# A nanobody against a bacterial thioredoxin domain

The surface covered by this nanobody lay on a bacterial thioredoxin domain, where a helix near the N-terminus ran beside a loop and its flanking strands.

Target sequence: MLTLETPQQLAEALAQHPGLLLLIGGKDCGVCQVLKPKIASLLVTEFPAMTLAYIDCQASGEVLCGQIGVFSLPVVRVFFHGDSFGELTRVFSMADIKNLLERPYSLCFN

Starting nanobody: QVQLQESGGGLVQAGGSLRLSCAASGNSFGIGVMGWYRQAPGKEREFVAAITRLGLTAYADSVKGRFTISRDNAKNTVYLQMNSLKPEDTAVYYCASGAGRYWGQGTQVTVSS

Predicted structure:
């Protein structure tokens, strides 16, 4: 899991990882803290070509969250080959995350 | 399918400047992040700089303060302004996009002492 604090780290992660799931959360966000280990497990078991990245908007990532336009938590953004393929905000399930990943993951990583 | 075409390489004296360009053509998918890598003889290819569609940038430590990456989204073109060039910057420079999915043919940069 990558922890991203700066815009430079995000740009580098997008340039170097063909599949990136970005979890945007906060240390004081209980839902975010529950989602983090569940997402990590989902990726390891079902989507192993995905890299998990995390931004803590309530700690070292506060400035970065503002720069990417995130003002409510949690957020999941999914990228393949550096392009955005979707976003889930505030209220979503692990099933919603899996549904967001399945088709583009299969097309990119068969 | 994305095609990347580089230009601007050449021979320059140490302390000099060069500007590399890379135009992307074809599909608008796979260019959300564009950047530059380089490979010197006998060395592995290394990251130089990247820029996202929103203008977020990243640089290798060895080039920070000397190189500037920019992009023109209307032209799907990225630029690498290379200042204060050193002999250690001598390499083939590759344009890349799609997180390593698409690569240009490379352009030689040679910095003489």
């Amino acid at each position: 899991m990558l922890t991203l604090e700066t815009p430079q780290q995000l740009a580098e992660a997008l340039a170097q990882h063909p599949g990136l799931l970005l979890l945007i959360g906060g240390k004081d966000c209980g839902v975010c803290q529950v989602l983090k280990p569940k997402i990590a497990s989902l990726l390891v078991t079902e989507f192993p070509a995905m890299t998990l990245a995390y931004i803590d908007c309530q700690a070292s990532g506060e400035v970065l969250c503002g720069q990417i336009g995130v003002f409510s938590l949690p957020v999941v953004r999914v990228f393949f080959h550096g392009d955005s393929f979707g976003e889930l905000t505030r209220v979503f399930s692990m099933a919603d995350i899996k549904n967001l990943l399945e088709r583009p993951y299969s097309l990119c990583f068969n | 399918q994305v095609q990347l075409q580089e230009s601007g390489g050449g021979l320059v004296q140490a302390g000099g400047s060069l500007r590399l360009s890379c135009a992307a053509s074809g599909n608008s998918f796979g260019i959300g992040v564009m950047g530059w890598y380089r490979q010197a003889p006998g060395k592995e290819r290394e990251f130089v700089a990247a820029i996202t569609r929103l203008g977020l940038t990243a640089y290798a430590d060895s080039v920070k303060g000397r190189f500037t990456i920019s992009r023109d989204n209307a032209k799907n073109t990225v630029y690498l302004q290379m200042n204060s060039l050193k002999p250690e910057d001598t390499a083939v420079y590759y344009c890349a996009s799609g997180a390593g999915r698409y690569w240009g043919q490379g352009t030689q940069v040679t910095v003489s002492s």

Both chains are numbered sequentially, without an antibody numbering scheme. The target's helix offered nonpolar side chains such as Leu10, Ala11 and Ala15, mainly to the binder's CDR2 and Val33. Nearby, the target's His81 met CDR3, while its Asp83 bonded to the CDR1 backbone and the binder's Arg53.

All structures, and all gains, losses and ties described here, were computed rather than measured. Each variant was compared with the parent sequence, the best design up to that point.

## Gly30 to Tyr and Ala99 to Val

For predicted binding, Gly30 to Tyr with Ala99 to Val was very harmful. In CDR1, the Gly30 backbone had hydrogen-bonded to the target's Asp83, while Ala99 in CDR3 grazed the target's Ala15, His81 and their neighbours. No reliable complex emerged. Either larger residue might have crowded its loop.

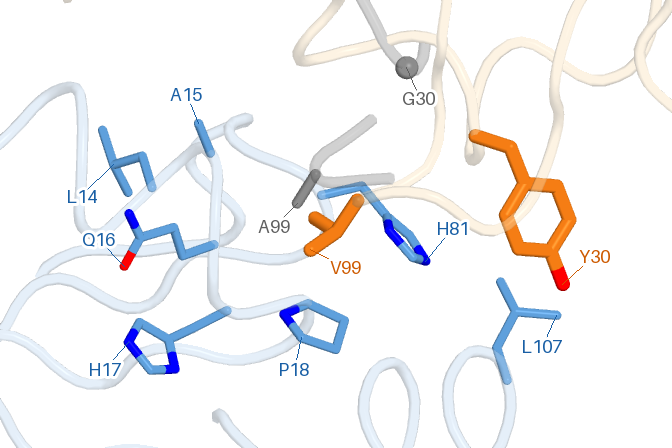
Gly30 to Tyr and Ala99 to Val near the target's Ala15, His17 and His81, with old side chains gray, new ones orange and target residues blue. These views use one predicted model apiece and draw its polar contacts as dashes; a bond that most other predictions lack is treated as absent in the text.

## Ile31 to Phe and Val33 to Tyr

The variant with Ile31 to Phe and Val33 to Tyr seemed, in the prediction, to bind far less strongly than the parent sequence. Ile31 had only brushed the target's Asp83, but Val33 rested on its Leu14, Ala15 and Gly82. The variant's placement was uncertain. Tyrosine may have been too bulky there, though neither mutation was tested alone.

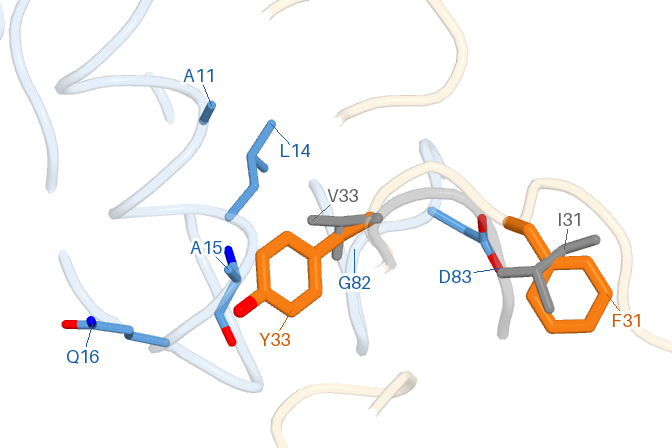
Ile31 to Phe and Val33 to Tyr, laid onto the parent's pose near the target's Leu14, Ala15 and Asp83.

## Leu56 to Gln and Gly100 to Ala

For Leu56 to Gln with Gly100 to Ala, the computed verdict was much worse. Leu56 in CDR2 had lain against the target's Pro7 and Leu10, and Gly100 skimmed its Ala15. The variant could not be placed with confidence. A polar amide plausibly suited that nonpolar patch poorly, although the alanine may have contributed.

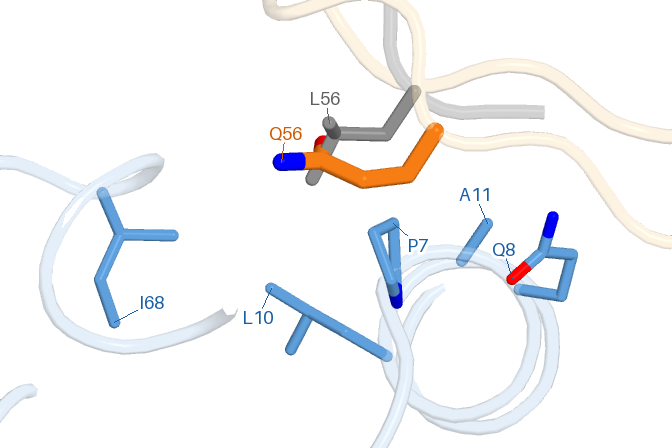
Leu56 to Gln beside the target's Pro7, Leu10 and Ile68.

## Leu56 to Phe

With Leu56 changed to Phe, affinity was expected to rise. The ring kept leucine's contacts with the target's Pro7 and Leu10 and extended to Gln67 and Ile68. A longer reach, with no added polarity, probably suited the patch. This variant became the parent sequence.

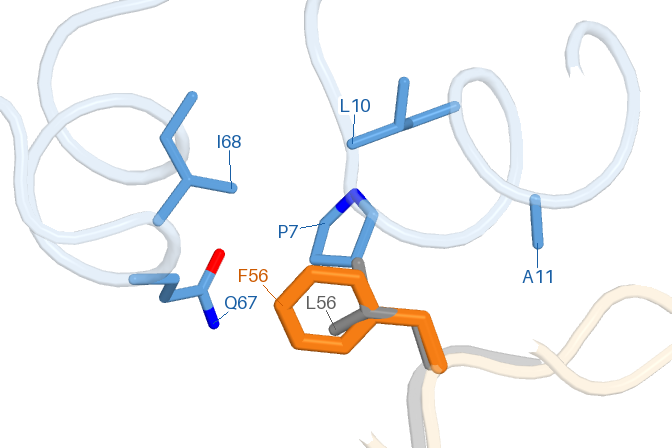
Leu56 to Phe among the target's Pro7, Leu10, Gln67 and Ile68.

## Val33 to Ile and Arg101 to Ile

Val33 to Ile with Arg101 to Ile sent predicted affinity sharply down. Val33 had sat on the target's Leu14 and Ala15, while Arg101 in CDR3 both leaned on and hydrogen-bonded to its His81. No dependable binding mode was found. Isoleucine could not supply that side-chain bond, and may also have overfilled position 33.

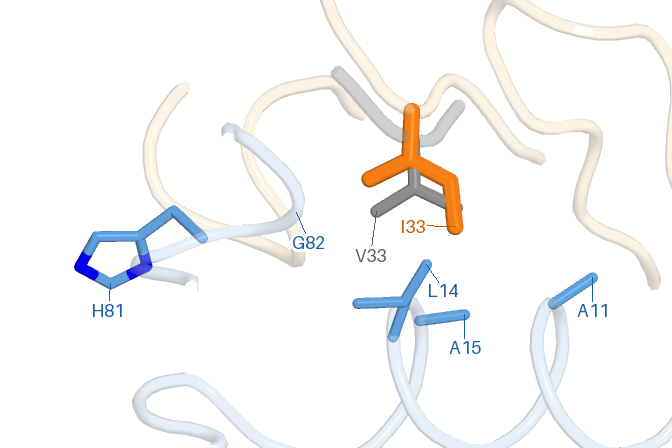
Val33 to Ile near the target's Leu14, Ala15 and Gly82.

## Arg53 to Trp and Gly98 to Thr

Combining Arg53 to Trp with Gly98 to Thr was highly detrimental to modelled binding. Arg53 had formed a salt bridge with the target's Asp83, and Gly98 a backbone hydrogen bond with its His81. The complex became ill-defined. Losing the charge pair or adding a branched side chain to CDR3 could each have been responsible.

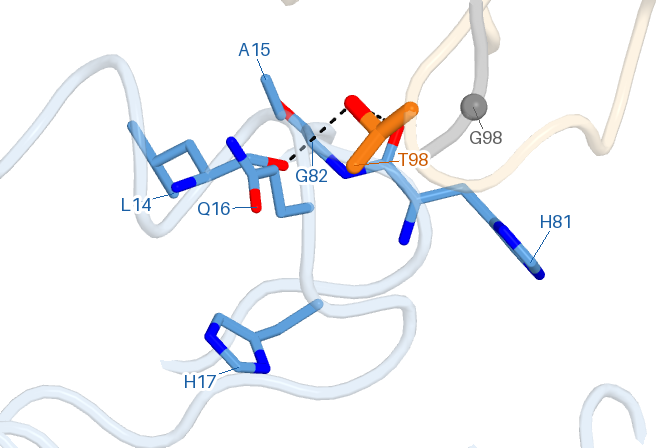
Gly98 to Thr near the target's Ala15, His81 and Gly82.

## Ala58 to Met

The Ala58 to Met variant appeared, by computation, to bind much more weakly than the parent sequence. The alanine's methyl group had fitted against Gln8 and Glu12 on the target's helix. This single mutation left no trustworthy pose, suggesting too little room for a long side chain.

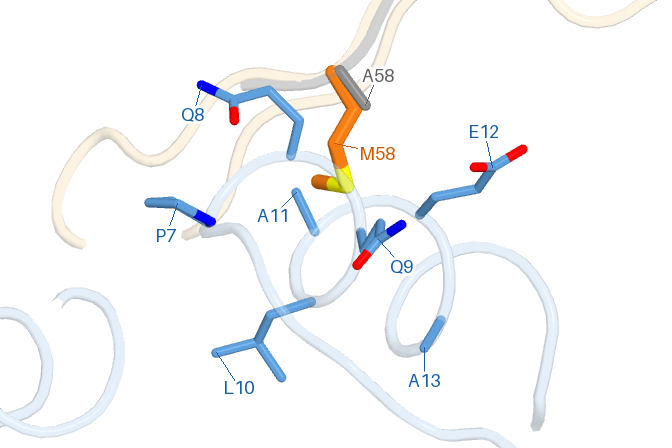
Ala58 to Met, laid onto the parent's pose beside the target's Gln8 and Glu12.

## Phe56 to Tyr

For Phe56 to Tyr, the prediction was far worse. Tyrosine still touched the target's Pro7 and Ile68 and hydrogen-bonded to the Gln67 backbone, but lost the packing against Leu10 and Gln67. Accommodating the hydroxyl may have drawn the ring off the nonpolar surface, at a cost the new bond did not repay.

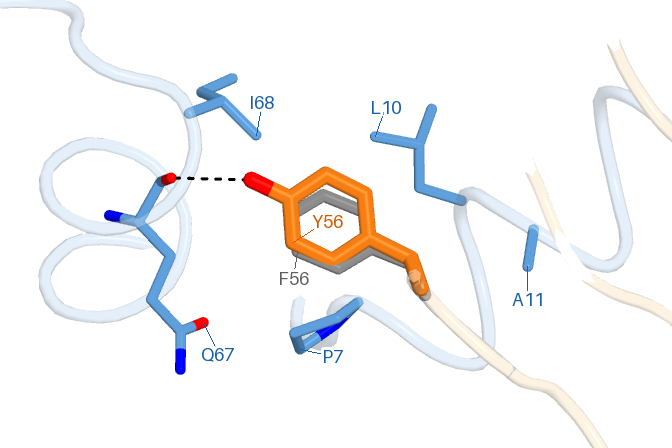
Phe56 to Tyr among the target's Pro7, Leu10, Gln67 and Ile68.

## Phe29 to Asn and Gly98 to Ser

A binder carrying Phe29 to Asn and Gly98 to Ser was expected to lose much of its affinity. In the parent sequence, Phe29 of CDR1 covered the target's Phe80, His81, Asp83 and Phe85, and the Gly98 backbone bonded to His81. The variant had no convincing placement, and the effects of losing the ring and the glycine could not be separated.

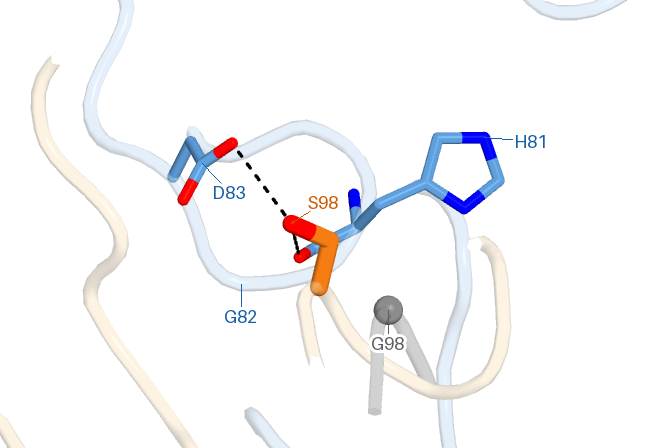
Gly98 to Ser beside the target's His81, Gly82 and Asp83.

## Ala50 to Val

Ala50 to Val moved predicted affinity up. Alanine at this CDR2 position had scarcely reached the target's Ala15, whereas valine pressed on both Ala11 and Ala15. The binder's Ala99 also settled against Ala15. Two extra methyl groups apparently filled a gap over these small helix residues, and the mutation was carried forward.

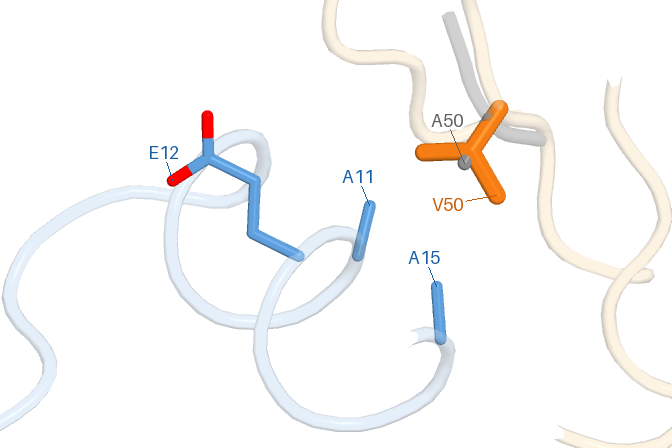
Ala50 to Val facing the target's Ala11, Glu12 and Ala15.

## Ile31 to Leu and Gly100 to Lys

Together, Ile31 to Leu and Gly100 to Lys benefited predicted binding. Both positions stayed peripheral, grazing the target's Asp83 and Ala15 respectively. However, the binder's Ala99 exchanged packing on the target's Ala15 and His81 for His17 and Pro18, and took over from Gly98 the backbone hydrogen bond to His81. A resettled CDR3 may explain the gain, which could not be assigned to either mutation. Both entered the parent sequence.

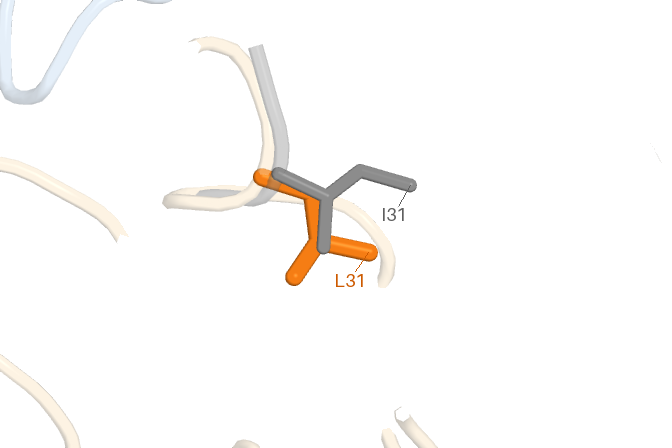
Ile31 to Leu, with no target residue close enough to be drawn.

## Thr57 to Asp

The Thr57 to Asp variant seemed in the model to bind about as strongly as the parent sequence. Both side chains made only glancing contact with the target's Gln8 and Ala11, so the added charge probably had little to engage. Threonine was retained.

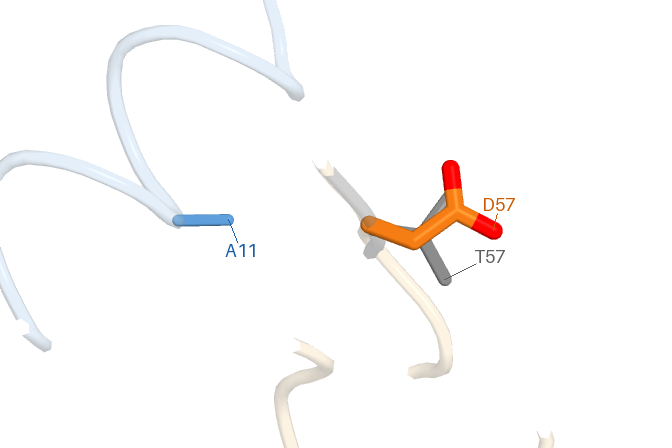
Thr57 to Asp near the target's Ala11.

## Ser28 to Leu and Phe29 to Gly

For Ser28 to Leu with Phe29 to Gly, the computed verdict was no real difference. Position 28 lost its faint touch on the target's Asp83. Position 29 gave up its packing on the target's Phe80, His81, Asp83 and Phe85, merely brushing Asp83 as glycine. The contacts did not explain why this cost so little. The parent sequence stood.

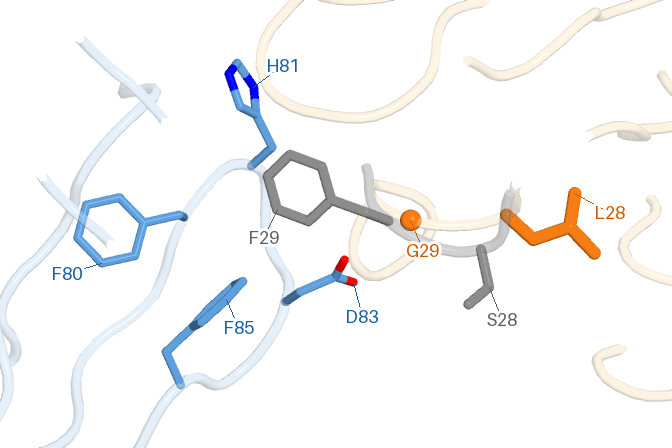
Ser28 to Leu and Phe29 to Gly near the target's Phe80, His81, Asp83 and Phe85.

## Val33 to Ala and Gly98 to Leu

With Val33 to Ala and Gly98 to Leu, affinity was expected to fall steeply. Val33 had covered the target's Leu14, Ala15 and Gly82, while Gly98 now lay lightly against its Ala15 and His81. No credible complex resulted. Alanine may have left a cavity, or leucine may have wedged CDR3 away from the target.

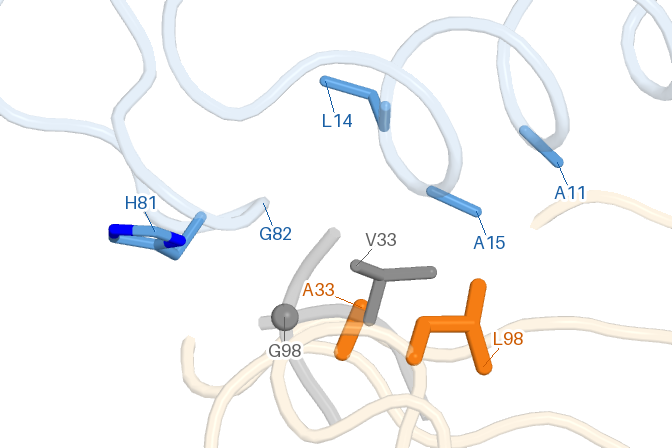
Val33 to Ala and Gly98 to Leu near the target's Leu14, Ala15, His81 and Gly82.

## Phe29 to Leu

Phe29 to Leu brought predicted affinity down. Where the ring had spread across the target's Phe80, His81, Asp83 and Phe85, leucine just grazed Asp83 and Phe85. Lost aromatic packing was at best a partial explanation, since glycine had been tolerated here alongside Leu28. Phenylalanine stayed.

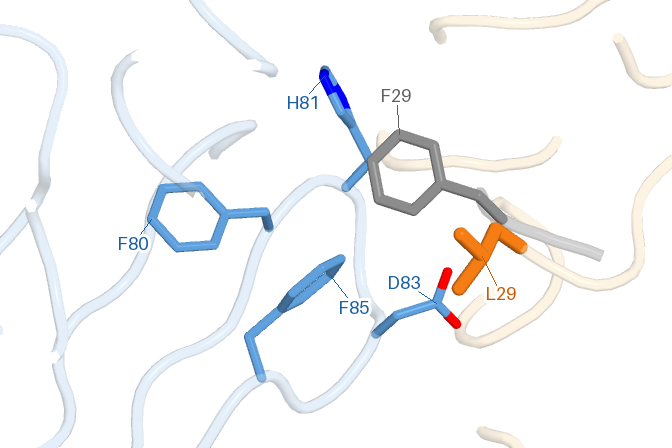
Phe29 to Leu beside the target's Phe80, His81, Asp83 and Phe85.

## Phe56 to Met

For modelled binding, Phe56 to Met was inconsequential. Methionine held the target's Pro7 and Leu10 but relinquished Gln67 and Ile68, so neither those outer contacts nor the ring appeared essential. The contacts did not explain why methionine matched phenylalanine when leucine had not, though its length and flexibility may have helped. Phe56 was kept.

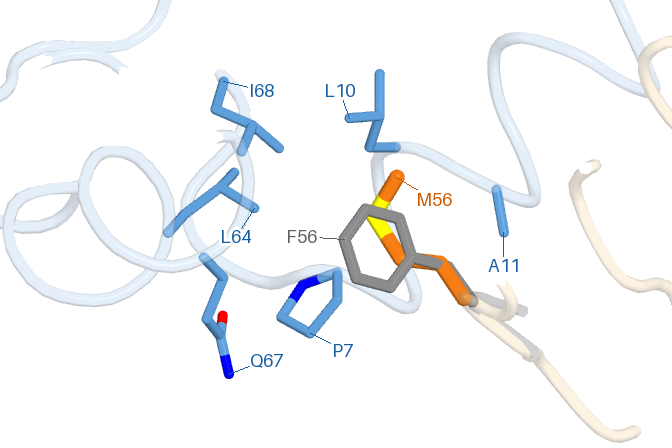
Phe56 to Met among the target's Pro7, Leu10, Gln67 and Ile68.

## What the target wants from a binder

The best design combined Ile31 to Leu, Ala50 to Val, Leu56 to Phe and Gly100 to Lys. It was predicted to bind far better than the starting nanobody, with a confidently modelled interface.

Final nanobody: QVQLQESGGGLVQAGGSLRLSCAASGNSFGLGVMGWYRQAPGKEREFVAVITRLGFTAYADSVKGRFTISRDNAKNTVYLQMNSLKPEDTAVYYCASGAKRYWGQGTQVTVSS

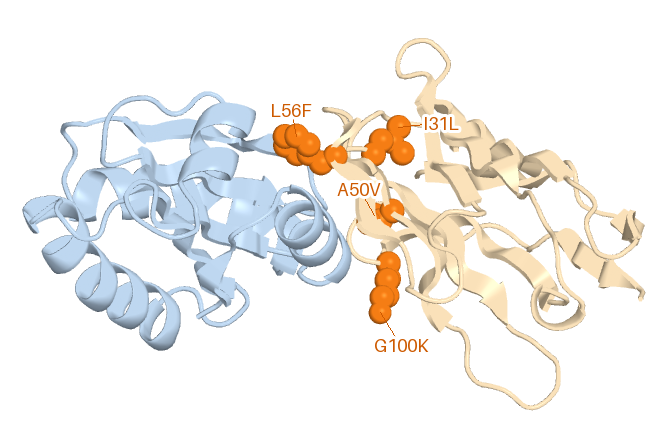
The final complex, with the target pale blue, the binder pale orange and side chains that differ from the start as orange spheres.

The predictions favored closely fitted nonpolar side chains along the target's helix: Phe or Met at binder position 56 over Pro7 and Leu10, Val at 50 over Ala11 and Ala15, and a small Ala at 58 against Gln8 and Glu12. They argued against a hydroxyl on the ring at 56 and a long side chain at 58.

Around the target's loop, the favored design bound Asp83 through the positive charge of Arg53 and the backbones of Gly30 and Gly32. It met His81 with Arg101 and the Ala99 backbone. Phe was preferred to Leu at binder position 29, though it was dispensable in one double mutant, and the peripheral position 57 tolerated a charge.

The predictions also favored leaving the binder's Val33 and Gly98 alone. Every variant that altered either fared far worse, although each carried a second mutation that may have shared the blame.